Designing a nanobody against a Streptomyces DUF2690 domain-containing protein

How can a binder satisfy a surface where charged groups sit among aromatic rings? Charges need polar partners or water, while rings invite close packing. This site on a DUF2690 domain-containing protein from an unclassified Streptomyces poses both demands.

Target sequence: VAVSRWVMVSGRGAQRIASGLRPDTITQRETATGAWVELRHSRICGTTWARMWGGRIGDRIEFVVPGRAGSAHAAEVGNAVEADTYVYTMMAVTAPGTAVRACFLPAGTDTGKRECFDGRVT

Starting nanobody: QVQLVESGGGLVQAGDSLRLSCAASGRTSSLRTMAWFRQAPGKEREFVAAIDTRDGTTYYADSVRGRFTISKDNAKNTVNLRMNSLKSEDTAIYYCAAQHVRILNFELFLYDAHYWGQGTQVTVSS

This is the structural model for those sequences.
């Protein structure tokens, strides 16, 4: 008997999800400094978040649902271990059709180096 | 932007050996972990073996330790699974998977990994 489980990608709780219910990538982009940023969605949880890999210590990502007050979440590569793994924002509840945005902010730069991109929950 | 194609499956008898290959194409230089999972009829997909492509560290499920060997051929961008002393319990579809970061947890790998092959059938008859 298969027991369905799911995983919360924030790192604050994890449950195994049955195959076929894994999170989807809405949008994936390589940044100018070589880090990659993704918008990810869990159909089971009804949530969306951003994650990055290939970042340097001090690189940050931000996630927001445009037009929803208080929806912004951020995460930073805080140490060498995190630079070698995925770094995730907290997630937001998002219905299908919701517009979402991720932004990358490279370490040691002002906001003028910010790279943003949009996606839509399916 | 990475495609994975498995090969080498087939029908064998218990005790035989078999070698699976996973060819990676596309932007493979950024891959950090490549792994094999398997799914038997009626069961959940389970971890078999993994290799860290940067430092060569290997990991095995207890059920295959000592019988299976994972290795990487850097010249061909392939990861191989040599399966010795095959048992009927090893019958499954074998899937290659990959991700861009080092492995933290094999259960999280099921959610975090982007790239999966279509699978190759291994059938072990007694």

Every structure and outcome here is a computed prediction, not a laboratory measurement. Numbering runs sequentially along each chain rather than by an antibody scheme, and mutations always belong to the binder.

Initially, the binder's CDR3 loop lies across target W53, T85 and Y86, while binder R32, R54 and R102 pair with target D84. Each candidate is made from the running best, and its mutations carry forward only if it ranks higher.

1. Problem: Where does L110D/D112E/H114T stand relative to the starting design? Solution: Ahead in predicted binding, so it becomes the running best. In CDR3, E112 gives up aspartate's salt bridge to target R51 but adds packing on target Y88, plausibly through its longer reach. The smaller T114 keeps a hydrogen bond to target R51 and trades target E38 and W53 for Y86. D110 loses a backbone bond to target R22. The pose shifts, bringing binder Q99 and H100 onto target Y86. No mutation can be credited alone.

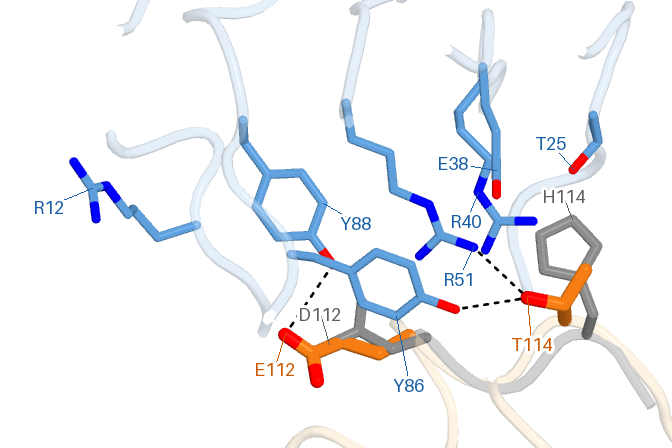
D112E and H114T near target R51, Y86 and Y88, with old side chains gray, new ones orange and target residues blue. Throughout, dashed lines are the polar contacts of just the one model drawn; a bond that most other predictions lack is treated as absent in the text.

2. Problem: Does R102P/L104R/L108I/T114N weaken or strengthen binding? Solution: It weakens predicted binding. Uncharged P102 cannot keep the salt bridge to target D84, and N114 bonds to target Y86 but no longer R51. R104 only grazes target T85, and I108 leaves target A14. The lost polar links may explain the decline.

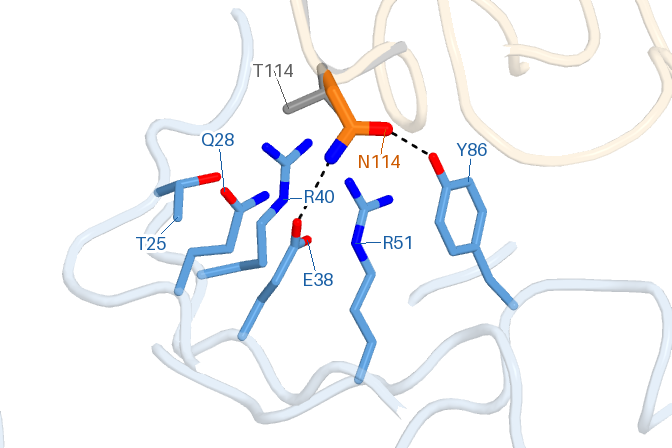
T114N near target E38, R51 and Y86.

3. Problem: Does L108I/Y111R/E112K/A113M give the target a stronger partner? Solution: No, a predicted equivalent, so the running best stays. R111 keeps only target P23 among tyrosine's packing partners, and K112 lets go of target Y86 and Y88. Yet their backbone bonds to target R40 and R51 survive a shifted pose, and M113 adds another to that R40. Such main-chain bonds may cushion drastic side-chain changes.

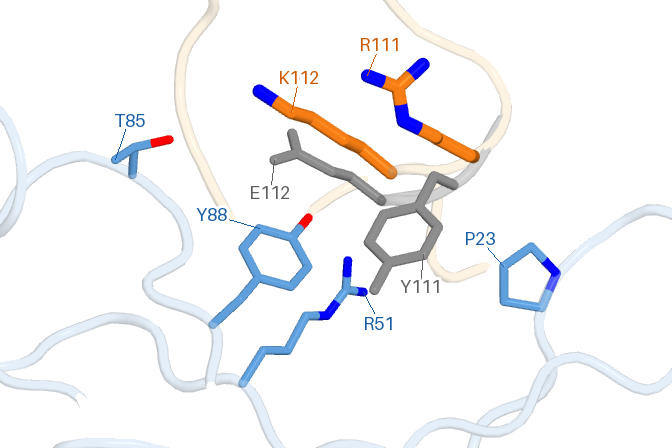
Y111R and E112K near target P23, R51 and Y88, with the old binder laid onto the new pose.

4. Problem: Does S30P/R32Y/E112L lose affinity? Solution: Yes, predicted affinity falls sharply, and no reliable pose emerges. Previously, CDR1's S30 rested on target W53, R32 paired with target D84, and E112 hydrogen-bonded to target Y88. Tyrosine lacks the charge, leucine lacks the polar tip, and proline restricts the backbone, but the blame cannot be divided.

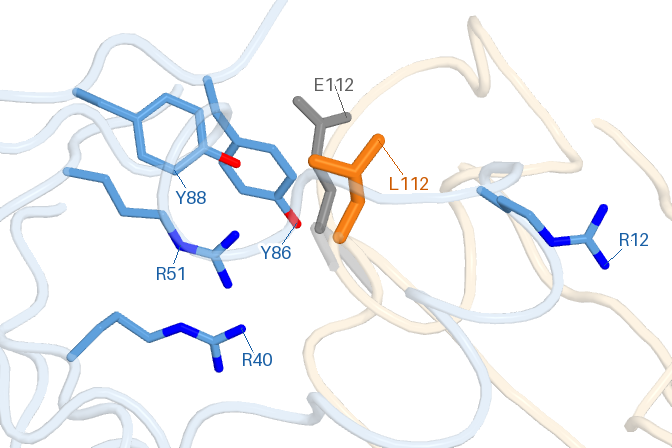
E112L near target R51, Y86 and Y88.

5. Problem: Is Q99M/L104R/Y111F/A113F likely to gain or lose affinity? Solution: Likely to gain a great deal, and it becomes the running best. In a shifted pose, M99 keeps glutamine's contact with target Y86 using a less polar chain, and the long R104 reaches target V81 as well as T85. F111 holds target P23 and R40, trading its other contacts for target M8. F113, like alanine, only brushes target R40. Better nonpolar packing is a plausible shared cause.

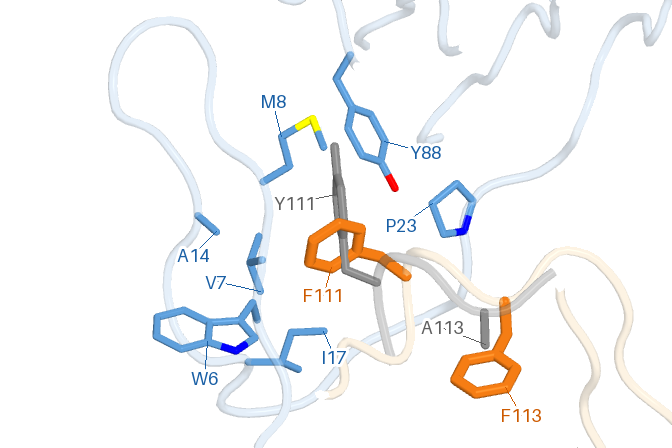
Y111F and A113F with target M8, I17 and P23.

6. Problem: What does R104F/L108N/F113W/Y115F do to target engagement? Solution: Engagement is probably much weaker. F115 lacks the hydroxyl that bonded to target Q28, and binder E112 stops packing against target Y88 as the pose moves. F104 keeps arginine's partners, while N108 and W113 hardly reach the target. New hydrogen bonds from binder H100 to target W53 and Y86 apparently fail to compensate.

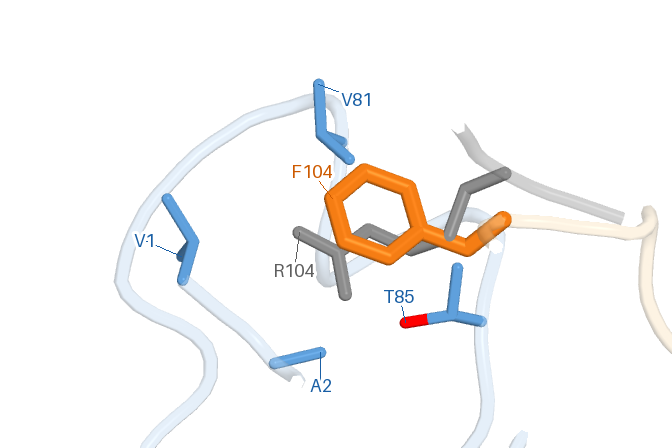
R104F near target V81 and T85, with the old binder laid onto the new pose.

7. Problem: Where does F111N/Y115N stand against the running best? Solution: Far behind in predicted binding, with no dependable placement. F111 had nestled against target M8 and P23, and Y115 had bonded to target Q28. Short, polar asparagine probably supplies neither the first ring's surface nor the second's reach.

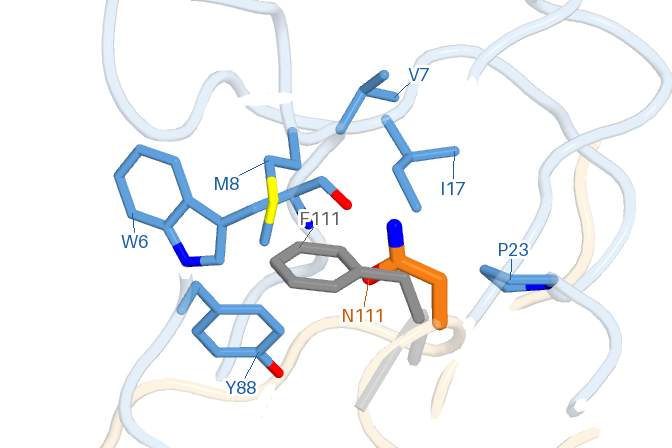
F111N near target M8 and P23, with the variant laid onto the earlier pose.

8. Problem: Does R104I/F106W/D110S/T114S weaken or strengthen binding? Solution: Modelled binding weakens. The shorter I104 loses target V81, and binder E112 loses its packing on target Y88 in a shifted pose. These losses may outweigh S110's new bond to the backbone of target A18. S114 retains a hydroxyl and threonine's bonds, while position 106 still has no steady partner.

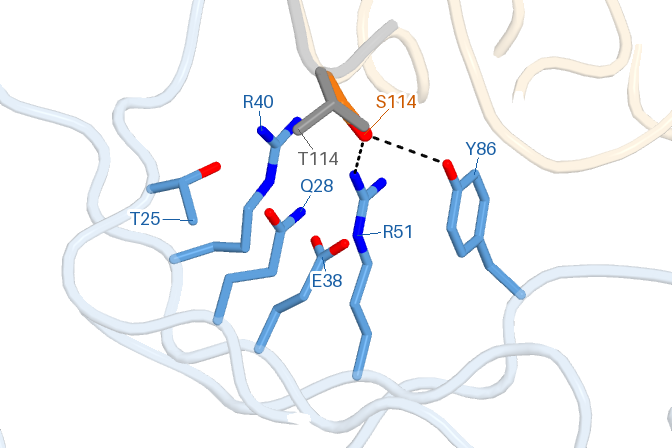
T114S near target R51 and Y86.

9. Problem: Does S30K/H100R make a stronger partner? Solution: No, a far weaker one is predicted, without a trustworthy pose. Both original residues lay against target W53, and H100's backbone bonded to target Y86. Long cationic chains may fit poorly around that tryptophan, though neither is tested alone.

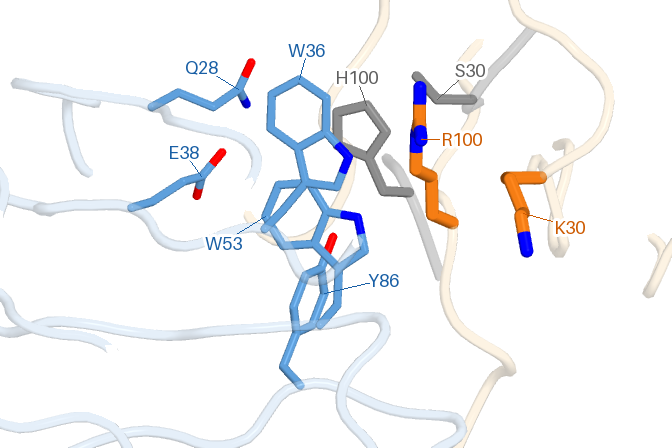
H100R and S30K near target W36, W53 and Y86.

10. Problem: Does F106Q/D110L/E112Q lose affinity? Solution: Yes, computed affinity drops. The pose moves, with Q106 finding target V1 and L110 finding target W6. Neutral Q112 keeps its backbone bond to target R51 but loses both packing and hydrogen bonding with target Y88. In this setting, glutamate's carboxylate may suit that tyrosine better than an amide.

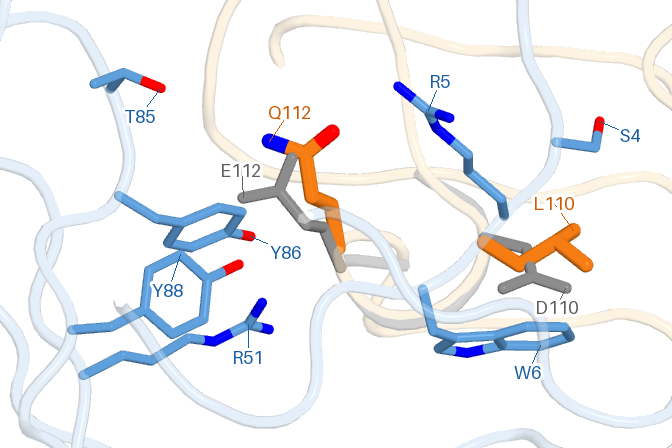
E112Q and D110L with target W6, R51 and Y88.

11. Problem: Is T53L/I103V likely to gain or lose affinity? Solution: Likely to gain, and both mutations carry forward. Neither binder position 53, in CDR2, nor 103, in CDR3, touches the target steadily before or after, so their contacts do not explain the gain. The pose does shift, leaving binder F111 against target A18, L21 and P23, and binder F113's backbone bonded to target R40.

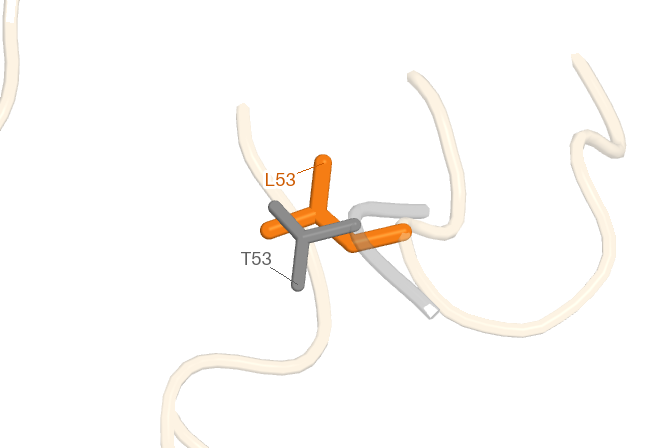
T53L, with no target residue close enough to draw.

12. Problem: What follows for target engagement from V101T/F109W? Solution: Probably weaker engagement. T101 puts a hydroxyl in place of a methyl, keeping target T85 and Y86 but losing D84. The bulkier W109 loses phenylalanine's contact with target A14. As the pose shifts, binder framework residue Q39 switches its hydrogen bond from target R22 to S19. Poorer fit at either mutated position could be responsible.

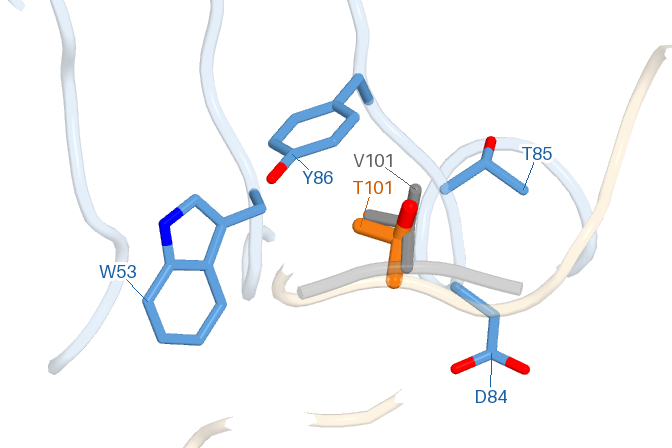
V101T near target D84, T85 and Y86.

13. Problem: Where does R102V/D110E/E112D/Y115R stand against the running best? Solution: Far behind in modelled binding. V102 forfeits the salt bridge to target D84, as does binder R32 in the altered pose. R115 loses the bond to target Q28, and the shorter D112 still bonds to target Y88 but no longer packs there. Gains such as E110's bond to the backbone of target G20 seem insufficient.

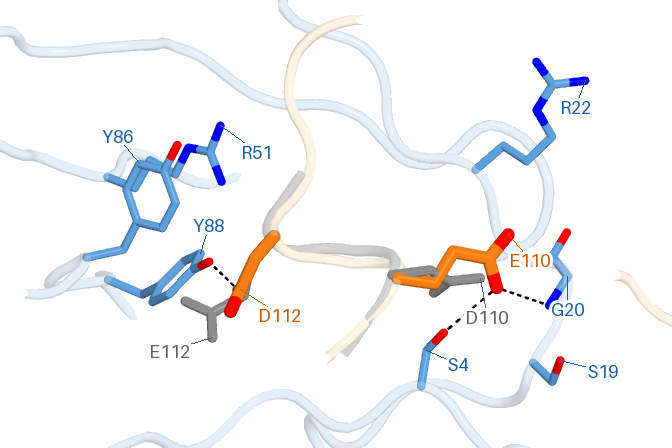
E112D and D110E with target G20, R51 and Y88.

14. Problem: Does E112K/F113L weaken or strengthen binding? Solution: It greatly weakens predicted binding, leaving no credible pose. The original backbones bonded to target R51 and R40, and a lysine near those arginines could be repelled. However, candidate 3 tolerates E112K, so the accompanying mutations or the surrounding design probably matter too.

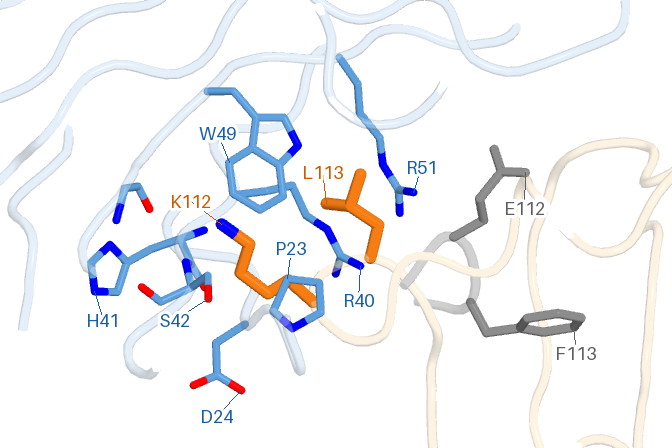
E112K and F113L near target R40 and R51, with the variant laid onto the earlier pose.

15. Problem: Does S30H/R102K/F111V/T114M give the target a stronger partner? Solution: No, a much weaker one is expected, and its placement is uncertain. M114 lacks the hydroxyl suited to target R51 and Y86, and V111 offers less surface for target A18, L21 and P23. H30 adds bulk where serine met target W53, while K102 keeps the charge that paired with target D84 but changes its shape. Any of these may contribute.

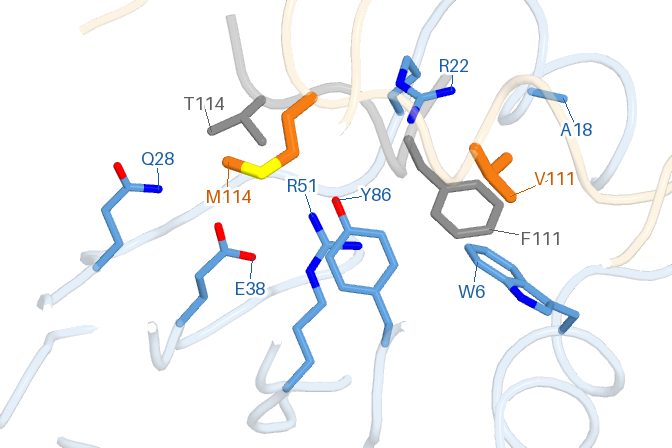
F111V and T114M with target A18, R51 and Y86.

The overall best is candidate 11, which combines T53L/Q99M/I103V/L104R/L110D/Y111F/D112E/A113F/H114T. Its interface is confidently modelled, and its predicted binding is far better than the starting design's.

Final sequence: QVQLVESGGGLVQAGDSLRLSCAASGRTSSLRTMAWFRQAPGKEREFVAAIDLRDGTTYYADSVRGRFTISKDNAKNTVNLRMNSLKSEDTAIYYCAAMHVRVRNFELFDFEFTYWGQGTQVTVSS

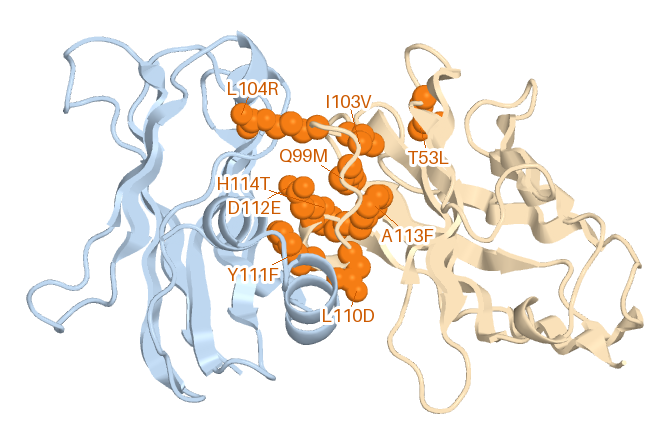
The final complex, with the target pale blue, the binder pale orange and side chains that differ from the start as orange spheres.

The predictions favor a binder whose CDR3 backbone at 111 to 113 hydrogen-bonds to target R40 and R51. Around it, they favor a large side chain such as phenylalanine at 111 against target P23, glutamate at 112 for target Y88, a small hydroxyl residue at 114 for target R51 and Y86, and tyrosine at 115 for target Q28. Nonpolar binder M99 and V101 cover target Y86, binder R104 spans target V81 and T85, and binder arginines 32 and 102 answer the charge of target D84. Binder L53 and V103 help as a pair without steady contact.

The predictions disfavor long cations at binder 30 and 100 beside target W53, small residues at binder 111, and losing the hydroxyls at binder 114 and 115 or the charge at 102. Because every candidate changes several residues, each of these preferences remains an inference from combinations.